A methionine sits on a helical stretch of our target, with a valine, a proline and an arginine close by in the sequence, offering a partner both greasy surface and charge. The target is a DUF2493 domain-containing protein, possibly just one domain of it, and our binder is a nanobody.

Here is the target: MRKGAQVSKIIIAGSRDIEYYDIERLIENAQANLGFSHISEVVSGCATGIDTLGIKWAEERNIPVKRFPADWERYGRVAGPMRNRQMAEYVGQSGYLVCVWDGKSRGTRNMIEEAKRVGIKRWIERI

And here is the starting nanobody: EVQLVESGGGLVQAGGSLRLSCVASGITISDRFLAWYRQPPGNERDWVATIYLDITSYADSVKGRFTVSRDNAKNTLYLQMNSLEPEDTATYYCWDYDKRIWGQGTLVTVSS

Every structure and every verdict on binding you will hear about is computed, and none is measured. Numbering runs sequentially along each chain, without an antibody scheme. All edits are to the binder, and each variant is built on and compared with the running best.

## Variant 1: T50I

We begin with T50I in CDR2, where the threonine rests against the target's V78. Predicted affinity for the target improves. Isoleucine touches the same valine, and probably suits it better because it trades a hydroxyl for more hydrocarbon. We carry I50 forward.

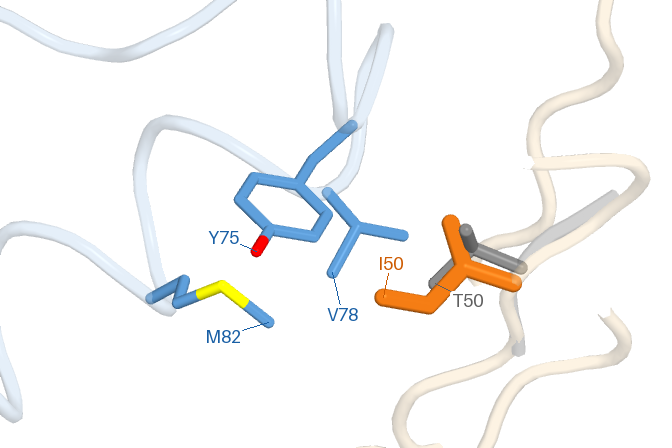
T50I beside the target's Y75, V78 and M82, with the old side chain gray, the new one orange and target residues blue. In every panel, a dashed line is a polar contact in that particular model; only those that persist from model to model count as bonds in the text.

## Variant 2: F33W, I50Y, S57P

Next come F33W, I50Y and S57P. In CDR1, F33 lies across the target's V78, P81, M82 and R85, while I50 meets V78 and S57 meets Y75. Binding is expected to decrease sharply, and no reliable pose emerges. The larger rings may crowd the interface, or proline may distort the backbone; we cannot separate these possibilities.

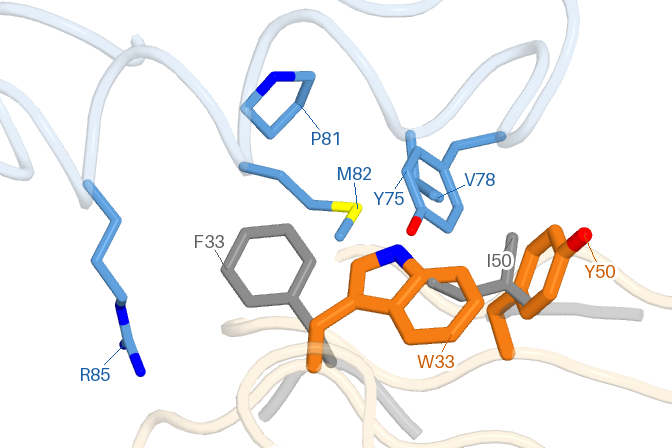
F33W and I50Y with the target's Y75, V78, P81, M82 and R85.

## Variant 3: F33Q, I55W

Now F33Q replaces that same phenylalanine, and I55W replaces a CDR2 residue lying against the target's R77 and V78. Applied to the running best, the pair is predicted to disfavor binding heavily. The binder cannot be placed with confidence. Polar glutamine may cover the greasy patch poorly, though tryptophan's bulk could also be responsible.

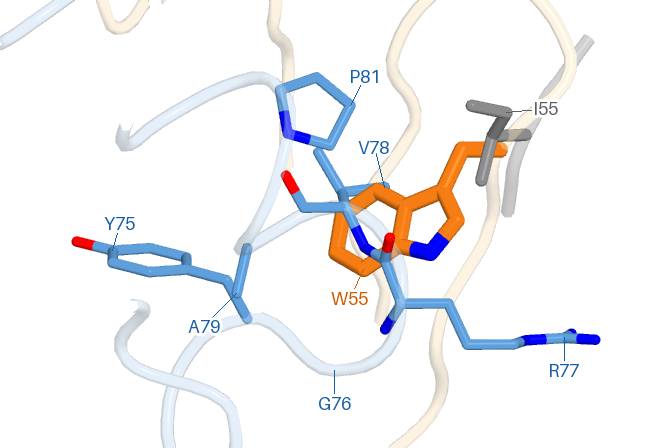
I55W, laid onto the earlier design's pose, near the target's R77 and V78.

## Variant 4: Y97S

Y97S takes us to CDR3, where the tyrosine currently leans on the target's R85. The binder's modelled hold is essentially unchanged. Serine only grazes M82, but the binder's Y37 gains a hydrogen bond to Y75 and its W95 reaches M82, perhaps making up for the missing ring. We keep the tyrosine.

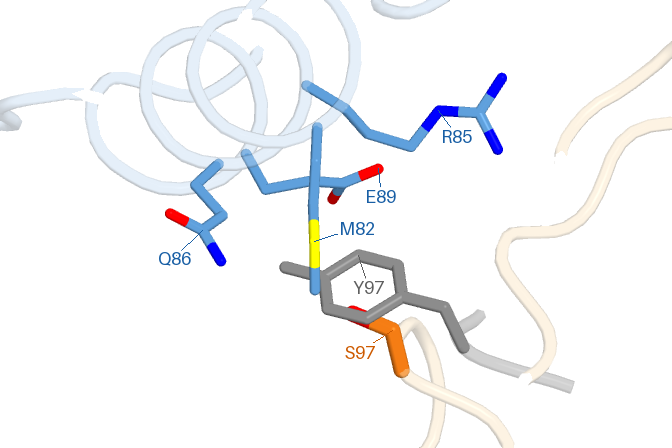
Y97S with the target's M82, R85, Q86 and E89.

## Variant 5: I50T, L53D

I50T restores threonine against the target's V78, and L53D changes a CDR2 residue with no lasting target contact. Predicted affinity is reduced. T50 still touches V78, and D53 finds no regular partner. Reversing the first edit plausibly accounts for the drop, although the new charge may contribute.

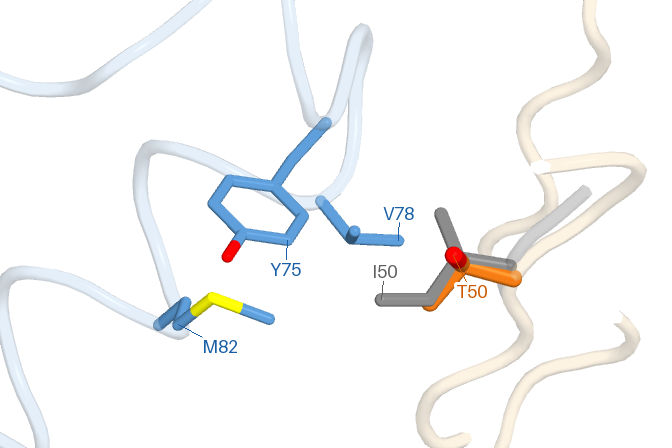
I50T near the target's Y75, V78 and M82.

## Variant 6: F33E, Y52F

F33E puts an acid over the target's V78, P81, M82 and R85. Y52F removes the hydroxyl from a CDR2 tyrosine that rests on P81 and hydrogen-bonds to N110 and E114. Binding is expected to fall far below the running best, and the pose becomes uncertain. Burying a charge against hydrocarbon is costly, which makes E33 the likelier culprit, even with R85 nearby.

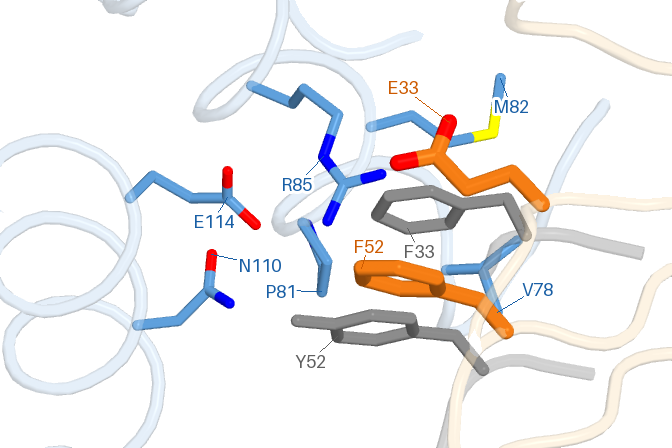
Y52F and F33E with the target's V78, P81, M82, R85, N110 and E114.

## Variant 7: Y52F, Y97F

Here Y52F comes with Y97F, stripping hydroxyls from the tyrosine by the target's P81, N110 and E114 and the tyrosine on R85. The pair is predicted to be about binding-neutral, so the running best stays. F52 keeps P81 without the hydrogen bonds, and F97 settles against Y75 and M82. Those bonds appear dispensable, which strengthens our suspicion of E33 in the previous variant.

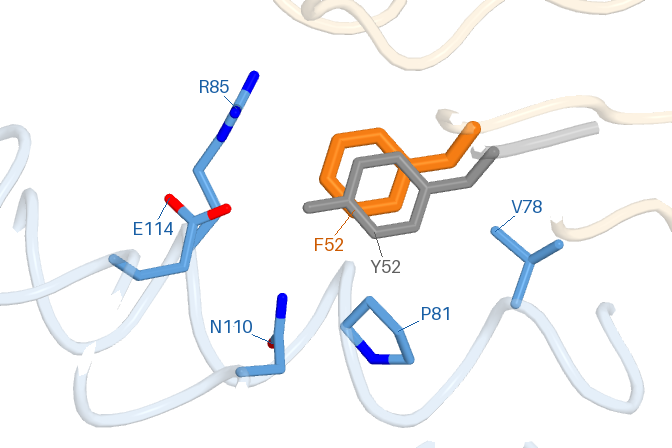
Y52F with the target's P81, N110 and E114.

## Variant 8: D31N, Y52W

D31N neutralizes a CDR1 residue whose backbone hydrogen-bonds to the target's R85, and Y52W enlarges the ring beside P81, N110 and E114. The binder's predicted hold is stronger. N31 keeps the backbone bond, W52 retains only P81, and the binder's Y37 gains a hydrogen bond to Y75. A broader ring may cover proline better, but neither edit is tested alone. Both go forward.

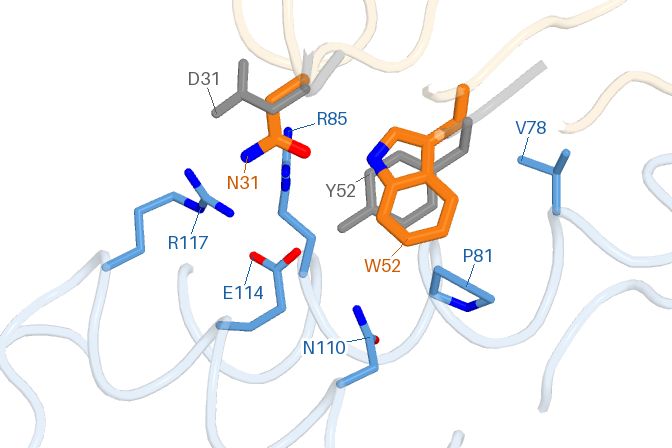
Y52W and D31N with the target's P81, R85, N110 and E114.

## Variant 9: N31D, Y97F, R100K

Now take N31D, Y97F and R100K. N31 has its backbone bond to the target's R85. Y97 now contacts M82, R85 and Q86 and hydrogen-bonds to E89, which also forms a salt bridge with R100 in CDR3. Computed affinity is about unchanged. D31 adds a salt bridge to R85, F97 keeps only M82, and K100 loses steady contact. Gains and losses may cancel, or these polar contacts may matter little. Nothing is carried forward.

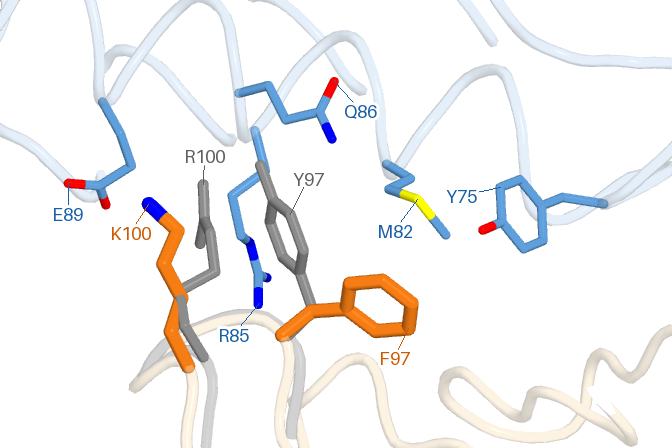
Y97F and R100K with the target's M82, R85, Q86 and E89.

## Variant 10: I50T

This time I50T comes alone, in a design where the isoleucine reaches the target's Y75, V78 and M82. Binding is expected to decrease steeply. Threonine keeps only V78, and the binder's S57 no longer nestles against Y75. With the edit isolated, we can infer that isoleucine's extra hydrocarbon fills a space that threonine leaves open.

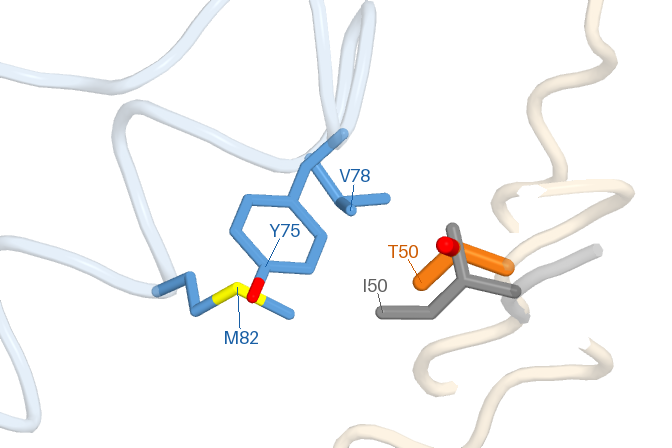
I50T among the target's Y75, V78 and M82.

## Variant 11: T56A

T56A trims a CDR2 residue that has no consistent contact with the target. The edit is predicted to be roughly binding-neutral. Alanine just brushes V78, probably too lightly to matter, and the running best keeps its threonine.

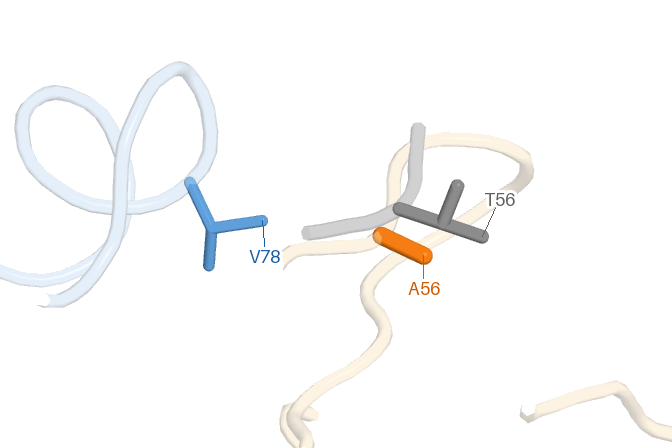
T56A beside the target's V78.

## Variant 12: I50T, W52F, R100K

We combine I50T, W52F and R100K. The old residues touch, in turn, the target's Y75, V78 and M82; its P81; and its E89. The binder's modelled hold is weaker. T50 retains only V78, F52 stays on P81, and K100 gives up the salt bridge. The binder's F33 also loses V78, while its Y37 and S57 lose contacts with Y75. I50T is the natural suspect, though the contacts don't explain why this drop is milder than with that edit alone.

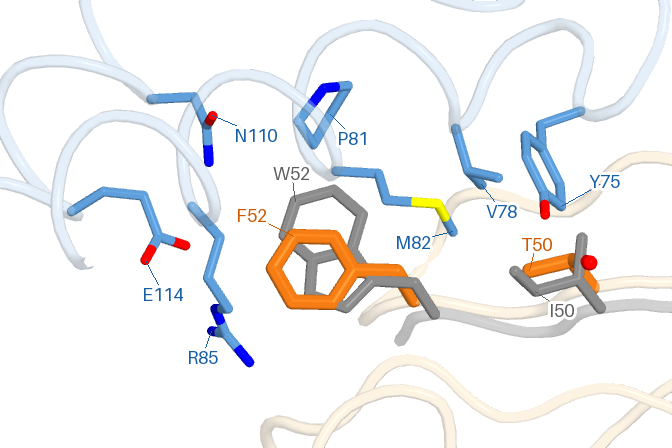
W52F and I50T with the target's Y75, V78, P81 and M82.

## Variant 13: N31Y, Y97T

N31Y changes the residue bonded through its backbone to the target's R85, and Y97T shrinks the one spanning M82, R85, Q86 and E89. Predicted affinity is reduced. Y31 preserves the backbone bond, while T97 touches only M82. It is tempting to blame the lost ring, but serine was tolerated there earlier, so the bulk at position 31 may matter too.

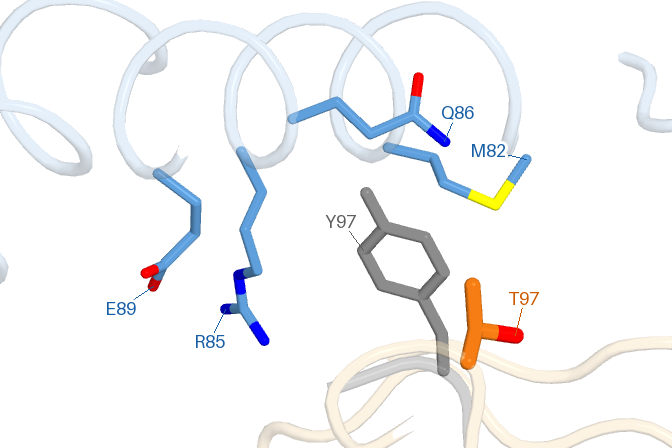
Y97T with the target's M82, R85, Q86 and E89.

## Variant 14: T56A, S57A, Y97E

T56A returns with S57A and Y97E. T56 has no steady partner, S57 touches the target's Y75 and hydrogen-bonds to its backbone, and Y97 spans M82, R85, Q86 and E89. Binding is expected to increase, and we keep all three edits.

A56 skims V78, A57 stays against Y75, and E97 touches only M82. The binder's Y37 loses its bond to Y75 and its I50 loses M82, so the contacts offer little explanation. One possible help is that the binder's D98 no longer sits close to the like-charged E89.

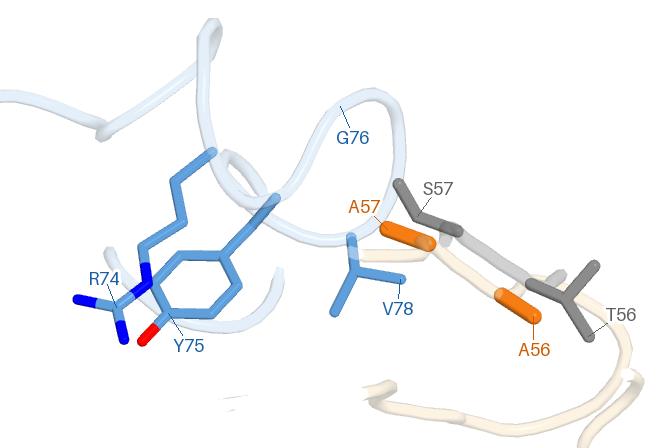
S57A and T56A with the target's R74, Y75, G76 and V78.

## Variant 15: R32H, E97F

R32H alters a CDR1 residue that only grazes the target's R85, and E97F replaces the glutamate lying against M82. Applied to the running best, the pair is predicted to favor binding. H32 still grazes R85, F97 rests on M82, and the binder's I50 regains M82. An aromatic ring should suit methionine better than an acid does, and histidine may ease repulsion from R85. Both go forward, with the credit unresolved.

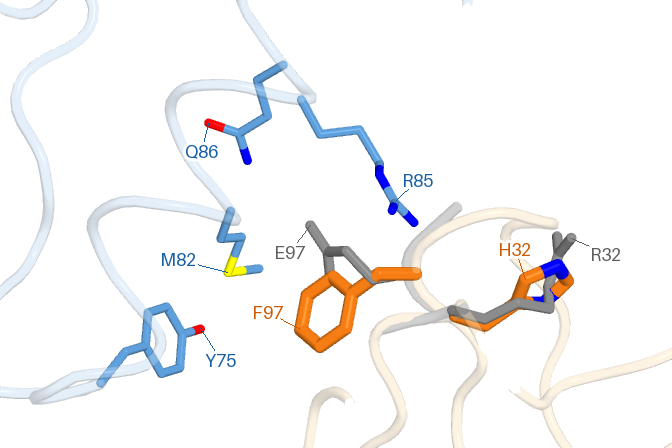
E97F and R32H with the target's Y75, M82, R85 and Q86.

## Variant 16: F33L, F97L

F33L and F97L swap rings for leucines, one over the target's V78, P81, M82 and R85, the other on M82. The binder's predicted hold is much weaker. L33 keeps only P81 and M82, and L97 makes a backbone hydrogen bond to R85. The binder's N31 loses its bonds to R85, its W52 and L53 reach R106, and W52 also meets N110. The binder seems to shift, perhaps because leucine cannot reproduce the broad, flat face of F33.

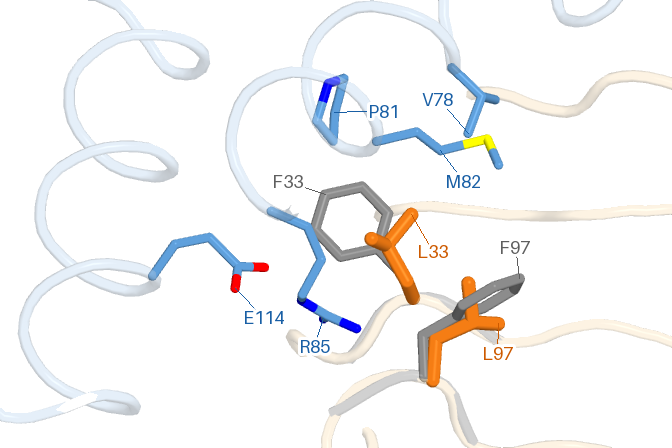
F33L and F97L, with the old binder laid onto the new pose, near the target's V78, P81, M82 and R85.

## Variant 17: I55L, Y58E

In CDR2, I55L reshapes the residue against the target's R77 and V78, and Y58E changes one without a regular partner. Binding is expected to stay about level. L55 keeps R77 but loses V78, and E58 finds no steady contact, suggesting some tolerance at this edge. Neither edit is kept.

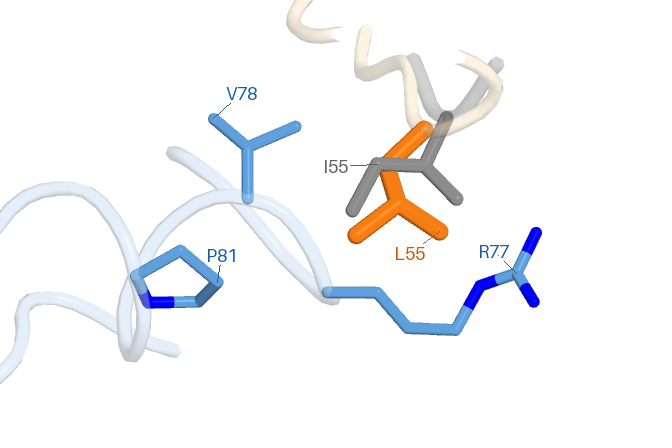
I55L with the target's R77, V78 and P81.

## What the target wants

The overall best is variant 15, carrying D31N, R32H, T50I, Y52W, T56A, S57A and Y97F. It is predicted to bind far better than the start, with a confidently modelled interface.

Here is its sequence: EVQLVESGGGLVQAGGSLRLSCVASGITISNHFLAWYRQPPGNERDWVAIIWLDIAAYADSVKGRFTVSRDNAKNTLYLQMNSLEPEDTATYYCWDFDKRIWGQGTLVTVSS

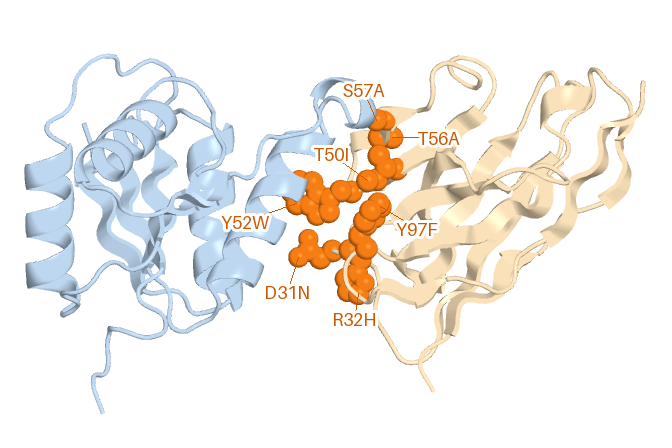
The whole final complex, with the target pale blue, the binder pale orange and side chains that differ from the start as orange spheres.

The predictions favor nonpolar cover over the target's Y75, V78, P81 and M82. The clearest evidence is for isoleucine at binder position 50, which outperforms threonine in isolation. They also favor keeping phenylalanine at 33: every variant replacing it fares far worse, although each carries other edits.

Around that center, the favored design puts an aromatic ring on P81 from position 52, an aliphatic side chain by R77 from 55, and small alanines at 56 and 57. The framework's W47 lies against R74 and Y75 throughout the start and final designs. Position 97 is more permissive, with phenylalanine on M82 in the best combination. The target's R85 takes hydrogen bonds from the binder's N31 and a salt bridge from D98, though that aspartate, never edited, also sits close to the like-charged E89.

The predictions argue against threonine at 50 and caution against shrinking, enlarging or charging the ring at 33. Nor do they reward simply collecting hydrogen bonds, since several disappear along the way at no apparent cost. What they favor most is a close hydrophobic fit, with polar partners for R85 at its edge.